The binder covers a patch of 5-carboxymethyl-2-hydroxymuconate Delta-isomerase from Chromobacterium where acidic loops lie next to a more hydrophobic surface, formed by the first helical stretch of the chain and a loop from much later in the sequence.

Target sequence: MPHCVIECSAEIAGHPDIDRLLHAVHEATDASGLFQGADIKVRLQSYDDFLVGGRDQDFVHITCHILAGRSDDQKGQLAERLVGAVCERLPGVQSISCEVRDMAPAAYRRRDKPQARG

Starting binder: DPYIEELLRRNAHIPAAPEIAERIRNSGRWHRDWGPSLSEAEFQRYADKMVRTVLARHIRREARARQ

Predicted complex (target, then binder):
């Protein structure tokens, strides 16, 4: 159920190894121990127009949407883990951040997983 | 970086060149630190795309400011 939405400058999205960043975010989310790996979804949206601190500067921001019920400490540790994973891949990007946000269980639905059929 | 200096020289006619130069230098540095998988040719193609992207943004902003 976690949805990790990566937002970044178009220059980062155009990097030939951008798929390694998507996998790094998946792996860091999985390593938190809070989710089943098959439930983790990672996607990227890039922007052609932006300012960071009033300047044309690279950025990465992750919004990680999870079902409500985890503690503030669990959410903070997940956010730190995700920021760390991005920092390791992009040491020259100064603006890297992550917010973990609760989804209301009453407002979240997904397709049921298929049962094994032999 | 000789490649970055050449890109800046080719684009010296652009009025926002100092800010673009700083942006390109920063991008070139983190590109080289990303990992060992990029060949020099792959890095140069990516840097060229990045320069074009930054230039396009500058041009769009100038066009909007002139309305």
């Amino acid at each position: 159920m976690p949805h990790c939405v990566i937002e970044c400058s178009a220059e980062i999205a155009g990097h030939p190894d951008i798929d390694r960043l998507l996998h790094a975010v998946h792996e860091a989310t999985d390593a938190s121990g809070l989710f089943q790996g098959a439930d983790i979804k990672v996607r990227l949206q890039s922007y052609d127009d932006f300012l960071v601190g009033g300047r044309d500067q690279d950025f990465v921001h992750i919004t990680c949407h999870i079902l409500a019920g985890r503690s503030d400490d669990q959410k903070g540790q997940l956010a730190e883990r995700l920021v760390g994973a991005v920092c390791e891949r992009l040491p020259g990007v100064q603006s890297i951040s992550c917010e973990v946000r609760d989804m209301a269980p009453a407002a979240y639905r997904r397709r049921d997983k298929p049962q094994a059929r032999g | 970086d000789p490649y970055i200096e050449e890109l800046l020289r080719r684009n010296a006619h652009i009025p926002a060149a100092p800010e673009i130069a700083e942006r390109i230098r920063n991008s070139g540095r983190w590109h080289r630190d990303w990992g060992p998988s990029l060949s020099e040719a792959e890095f140069q193609r990516y840097a060229d795309k990045m320069v074009r992207t930054v230039l396009a943004r500058h041009i769009r902003r100038e066009a909007r400011a002139r309305q």

All structures and binding outcomes here are computed rather than measured, with each design judged by how a model scores its interface.

On the acidic side, target Glu11, Asp49, Asp56 and Asp58 meet arginines from the binder's second helix (Arg23) and third helix (Arg57, Arg60, Arg61 and Arg64). On the other side, target Ile12, His15, Ile18, Leu90 and Val93 lie against binder Trp30 and Trp34. Mutations are always in the binder. Each variant is made from and compared with the reference, the best design up to that point, beginning with the starting binder.

## Variant 1: Met50Arg/Arg57Ile

Met50Arg/Arg57Ile, both in the third helix, is predicted to impair binding severely. In the reference, Met50 rests against target Glu11, while Arg57 forms salt bridges with target Glu11 and Asp56 and a hydrogen bond to the Asp48 backbone. The variant cannot be placed reliably, so its contacts are unknown. Isoleucine could not make those polar interactions, but the change at position 50 may share the blame.

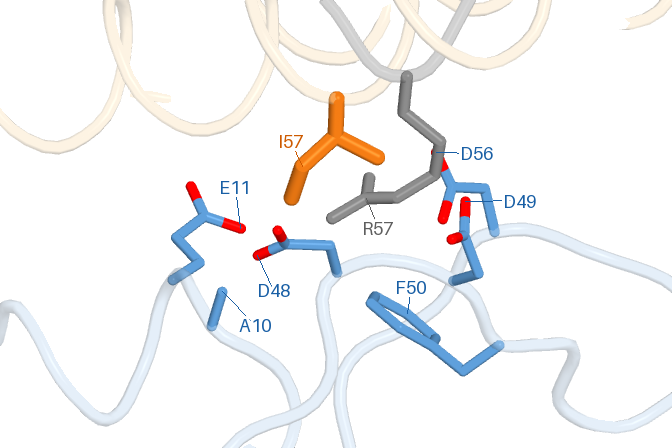
Arg57Ile beside target Glu11, Asp48 and Asp56, with the old side chain gray, the new one orange and target residues blue. Only one of the repeated predictions is pictured each time, with dashes for its possible hydrogen bonds; the text counts only contacts that most of the models share.

## Variant 2: Arg23Glu/Tyr46Glu

Arg23Glu/Tyr46Glu is computed to be highly unfavorable. Arg23 normally pairs with target Glu11, Asp56 and Asp58. Tyr46, in the third helix, covers target Gly14, His15 and Pro16 and hydrogen-bonds to the Glu11 backbone. No dependable binding mode emerges for the variant. Charge repulsion is a likely contributor, since a carboxylate at position 23 would face an acidic cluster. The starting binder remains the reference.

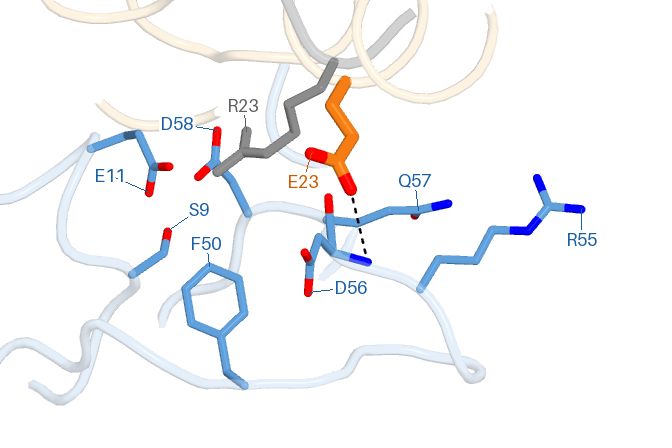
Arg23Glu with target Glu11, Asp56, Gln57 and Asp58.

## Variant 3: Trp30Ile/Trp34Phe

With Trp30Ile/Trp34Phe, in the second helix, predicted binding is improved. Trp30 contacts target Ile12, His15, Leu90 and Val93 and hydrogen-bonds to Asp58, whereas Ile30 sits against Asp58, Gly92 and Val93. Phe34 keeps the tryptophan's target partners: His15, Asp17, Ile18, Leu21 and Leu90.

Binder His31 now reaches target Ile12 and bonds through its backbone to His15, although binder Arg23 and Arg60 give up some contact. Smaller side chains may let the helix settle better, but neither mutation can be credited alone. Both are carried forward.

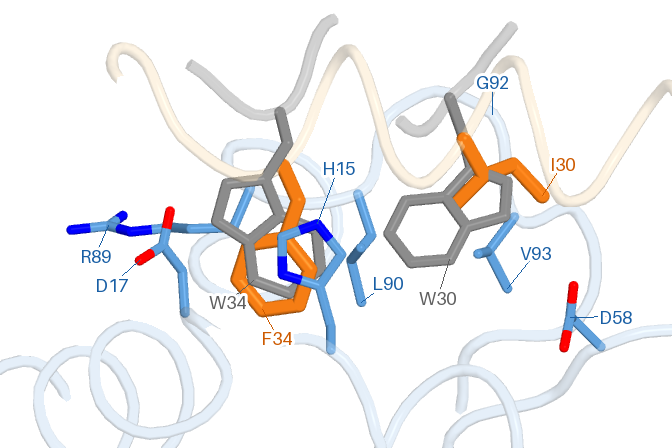
Trp30Ile/Trp34Phe among target His15, Asp17, Asp58, Leu90 and Val93.

## Variant 4: Ser27Thr

Ser27Thr is superior by the score and becomes the reference. Ser27, in the second helix, only grazes target Asp58, and Thr27 has no persistent partner, so direct contact does not explain the gain. Nearby, binder Asn26 acquires a hydrogen bond to target Asp58, and binder Ile30 shifts from target Asp58 and Gly92 toward Glu11 and Ile12. A small adjustment of the helix may be responsible.

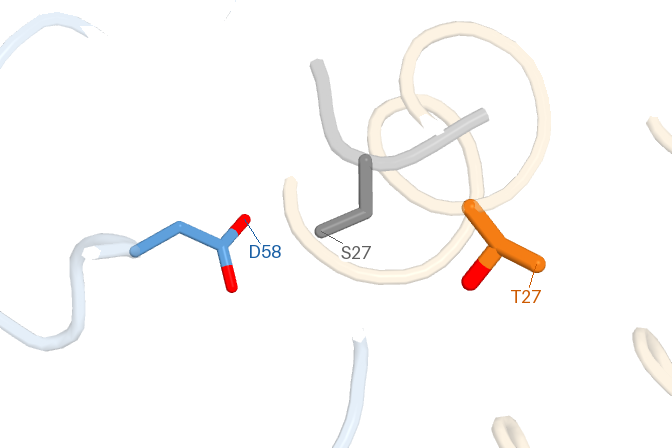
Ser27Thr next to target Asp58.

## Variant 5: Phe34Met/Tyr46Ala

Phe34Met/Tyr46Ala is predicted to improve binding. Met34 retains contact with target His15, Ile18 and Leu90 and exchanges Asp17 for Ile12, though Phe34's backbone hydrogen bonds to target Arg20 and Arg89 are not seen here. Ala46 keeps only target Pro16, surrendering the tyrosine's other contacts. Binder Thr27 takes over from Asn26 in bonding to target Asp58.

A flexible methionine may fit this hydrophobic surface better than a rigid ring, but its effect cannot be separated from the alanine's. Both mutations enter the reference.

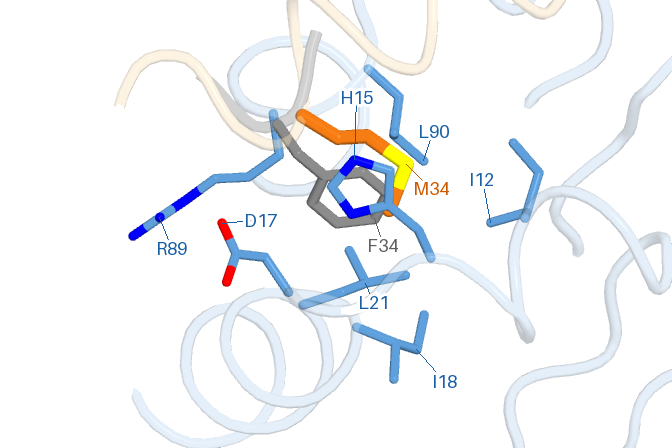
Phe34Met with target Ile12, His15, Asp17, Ile18 and Leu90.

## Variant 6: Ile30Leu/Met50Arg

For Ile30Leu/Met50Arg, predicted binding is sharply reduced. Ile30 lies against target Asp58, Gly92 and Val93 in the reference, and Met50 against target Glu11, but the variant's placement is too uncertain for comparison. Both variants containing Met50Arg have now fared badly, which suggests that arginine fits poorly here despite the nearby acid. Each carries a second mutation, however, and leucine's different branching could also matter.

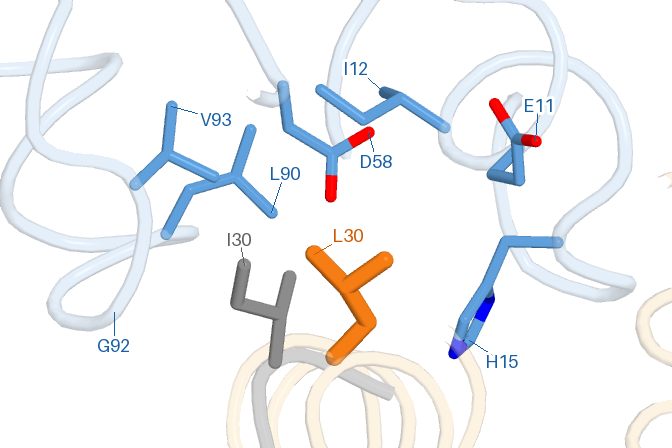
Ile30Leu near target Ile12, Asp58, Gly92 and Val93.

## Variant 7: Met34Val/Arg57His

Met34Val/Arg57His is far inferior by the score. It yields no trustworthy complex, so any explanation rests on the old contacts. Valine probably lacks methionine's reach toward target Ile12, Ile18 and Leu90. Histidine, shorter than arginine and mostly neutral, is unlikely to bridge target Glu11 and Asp56. Both sides of the interface may suffer, and the reference stands.

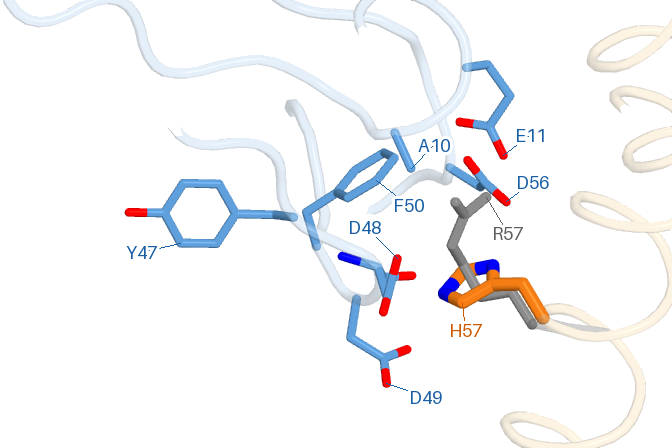
Arg57His, superposed on the reference pose, with target Glu11, Asp48, Phe50 and Asp56.

## Variant 8: Thr27Ser

Thr27Ser leaves predicted binding essentially unchanged. The threonine's hydrogen bond to target Asp58 gives way to glancing contact with Glu11 and Asp58, and binder His31 leans on target Glu11 instead of bonding to its backbone. Threonine's earlier advantage thus seems to depend on context, as positions 34 and 46 have since changed. The reference keeps Thr27.

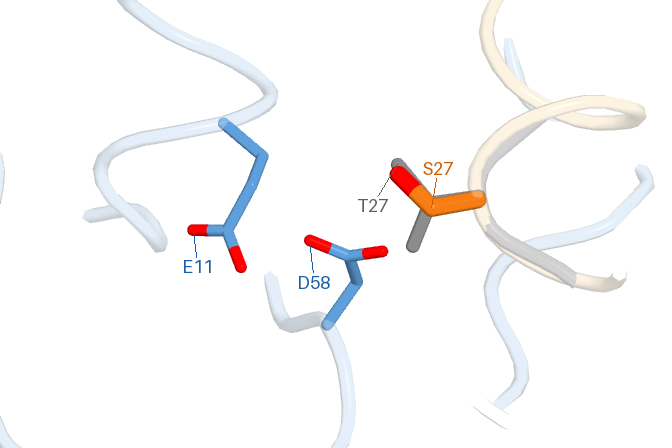
Thr27Ser beside target Glu11 and Asp58.

## Variant 9: Arg64His

Arg64His is computed to be about neutral. Near the end of the third helix, Arg64 forms a salt bridge with target Asp49, whereas His64 finds no lasting partner. Binder Arg60 also loses its bond to the target Asp48 backbone. The bridge may be dispensable because binder Arg60 and Arg61 pair with the same aspartate. Arg64 is retained.

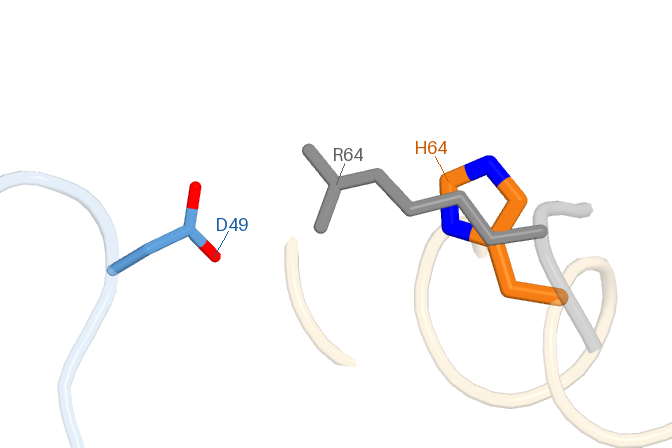
Arg64His and target Asp49.

## Variant 10: Ala17Gly/Asp33Glu

Ala17Gly/Asp33Glu is computed to be favorable, and both mutations are carried forward. Binder position 17 lies in a loop and makes no consistent target contact with either residue. In the second helix, Glu33 preserves the aspartate's contact with target Pro91 and adds a hydrogen bond to the Gly92 backbone. The extra methylene plausibly supplies the reach, though an indirect effect of the glycine cannot be excluded.

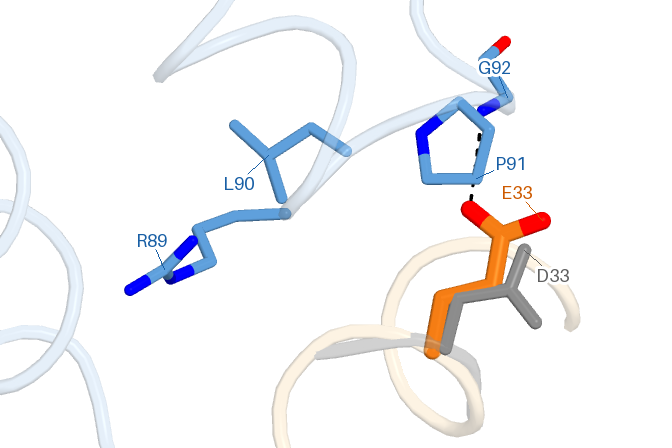
Asp33Glu alongside target Arg89, Leu90, Pro91 and Gly92.

## Variant 11: His31Thr

His31Thr, in the second helix, is predicted to impair binding. Threonine still touches target His15 and keeps the main-chain hydrogen bond to it, but lacks histidine's bond to the target Glu11 backbone. Binder Thr53 also goes from hydrogen-bonding with Glu11 to simply resting against it. The shorter side chain apparently cannot span the two target residues, and His31 stays.

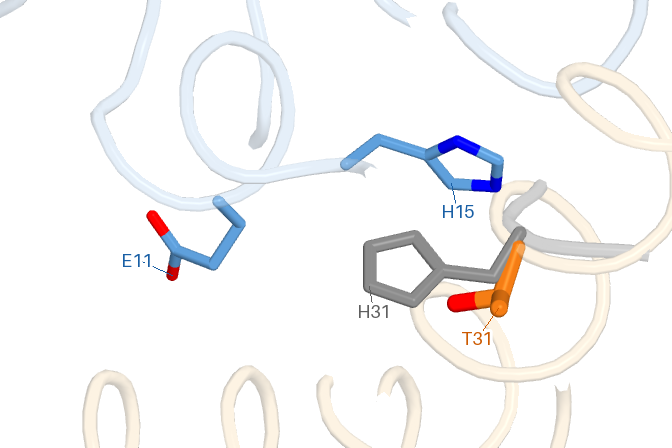
His31Thr with target Glu11 and His15.

## Variant 12: Glu33Asn/Arg61Ile

Glu33Asn/Arg61Ile is inferior by the score. Neither new side chain engages the target steadily. Position 33 lets go of target Pro91 and Gly92, and position 61 loses its salt bridge to target Asp49 and its bond to the Phe50 backbone. Binder Arg64 also releases Asp49, and binder Met34 leaves target Ile12. Looser attachment at either edge of the site could account for the result.

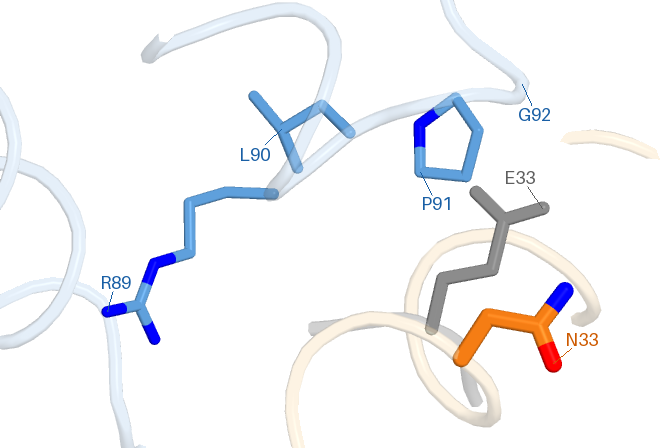
Glu33Asn by target Leu90, Pro91 and Gly92.

## Variant 13: His31Asn/Leu38Gln

With His31Asn/Leu38Gln, predicted binding is greatly reduced. Asn31 touches target His15 but makes none of the histidine's hydrogen bonds. Leu38, in the loop after the second helix, covers target His15 and Pro16, whereas Gln38 merely brushes Pro16 and Asp17. Binder Glu33 also loses its contacts. A polar amide is probably a poor substitute for leucine against these rings, although the two mutations' shares are unresolved.

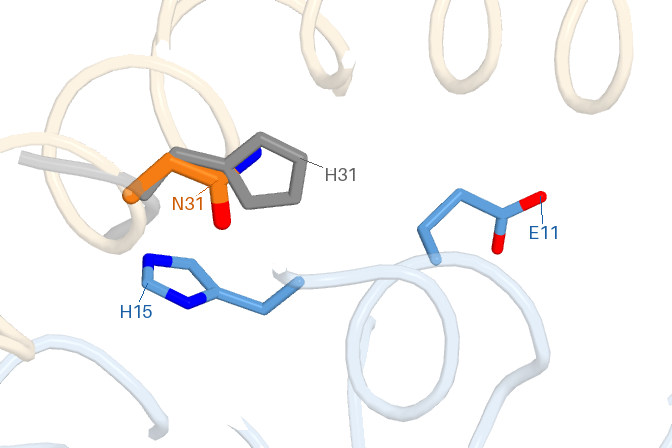
His31Asn near target Glu11 and His15.

## Variant 14: Arg57Gln

Arg57Gln is computed to be strongly unfavorable. Glutamine still hydrogen-bonds to target Glu11 and the Asp48 backbone, but the salt bridges to Glu11 and Asp56 disappear, as does packing against Phe50 and Asp56. Binder Arg61 picks up a bridge to Asp56, while binder Thr53, Arg60 and Arg61 lose hydrogen bonds. This single mutation isolates position 57 and suggests that it needs arginine's charge and length, consistent with the isoleucine and histidine variants.

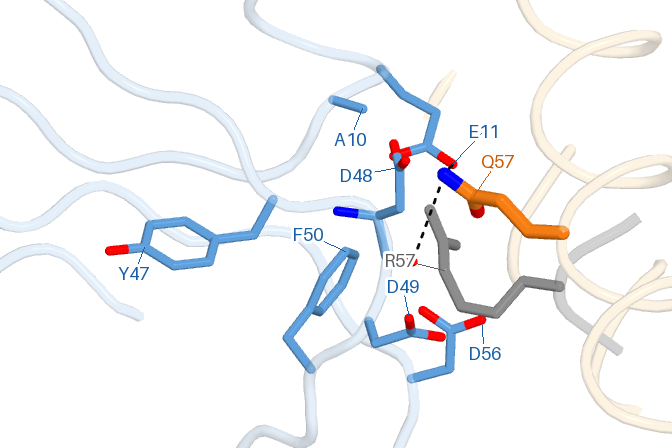
Arg57Gln among target Glu11, Asp48, Phe50 and Asp56.

## Variant 15: Ile30Tyr/Glu33Asp

Ile30Tyr/Glu33Asp is markedly inferior by the score. Tyr30 leaves target Asp58 and Gly92 and lies on Ile12, Leu90 and Val93, much as Trp30 does in the starting binder. Binder Met34 loses target Ile12, perhaps because the ring competes for that space. Asp33 keeps target Pro91 but no longer bonds to Gly92, so both extra bulk and lost reach may contribute.

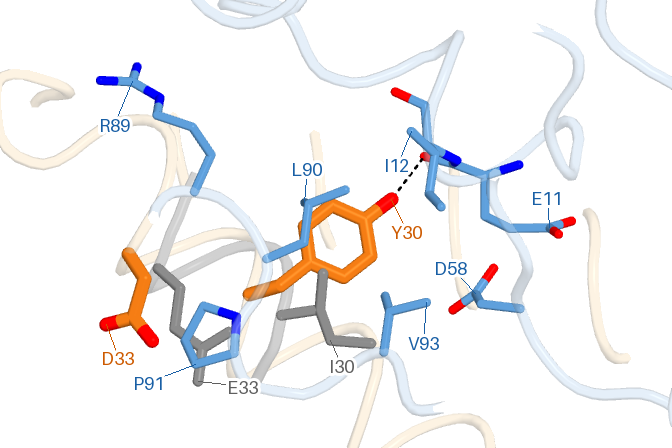
Ile30Tyr/Glu33Asp with target Ile12, Asp58, Leu90, Pro91 and Val93.

## Variant 16: Arg23Asn/Met34Trp

Arg23Asn/Met34Trp is predicted to impair binding heavily. Asn23 hydrogen-bonds to target Asp56 but cannot replace the salt bridges to Glu11, Asp56 and Asp58. Trp34 covers the same surface as methionine plus target Asp17, without the backbone bond to Arg20. Binder Glu19 loses its bridge to target Arg55, and binder Glu33 detaches from target Pro91 and Gly92. The missing charge and the larger ring are both plausible causes, and neither mutation is kept.

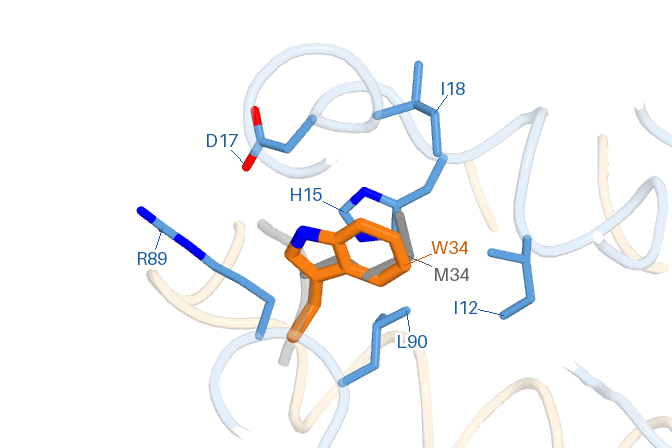
Met34Trp against target Ile12, His15, Asp17, Ile18 and Leu90.

## What the target wants

The best design overall is variant 10, far superior to the starting binder by the score. It carries Ala17Gly/Ser27Thr/Trp30Ile/Asp33Glu/Trp34Met/Tyr46Ala.

Its sequence: DPYIEELLRRNAHIPAGPEIAERIRNTGRIHREMGPSLSEAEFQRAADKMVRTVLARHIRREARARQ

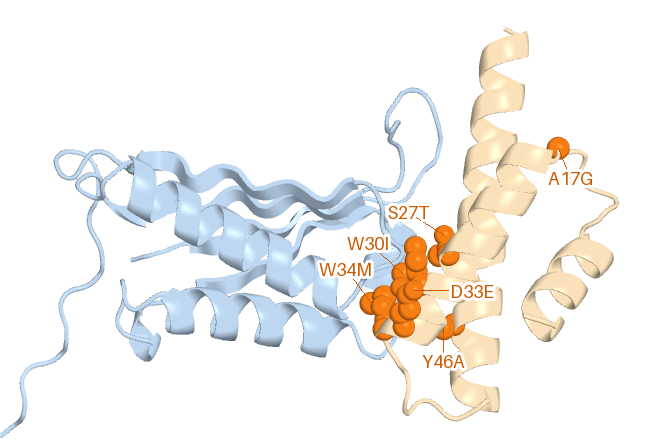
The whole final complex, with the target pale blue, the binder pale orange and side chains that differ from the start as orange spheres.

The predictions favor long, positively charged side chains over the target's acidic cluster of Glu11, Asp56 and Asp58. The evidence is clearest for binder Arg57, while support for Arg23, and for Arg61 beside target Asp49, comes from paired mutations. Binder Arg64 tolerates histidine, and position 27 can accept serine or threonine, depending on its surroundings.

On the hydrophobic side, they favor moderately sized nonpolar residues in the binder: Ile30, Met34 and Leu38, with alanine sufficient at position 46. Alongside these belong polar side chains long enough to reach the target's backbone, His31 to Glu11 and probably Glu33 to Gly92.

They argue against neutralizing or reversing the central arginines and against shortening His31. With less certainty, because the mutations come in pairs, they also disfavor large aromatics at binder positions 30 and 34, a shorter side chain at 33, glutamine at 38 and arginine at 50.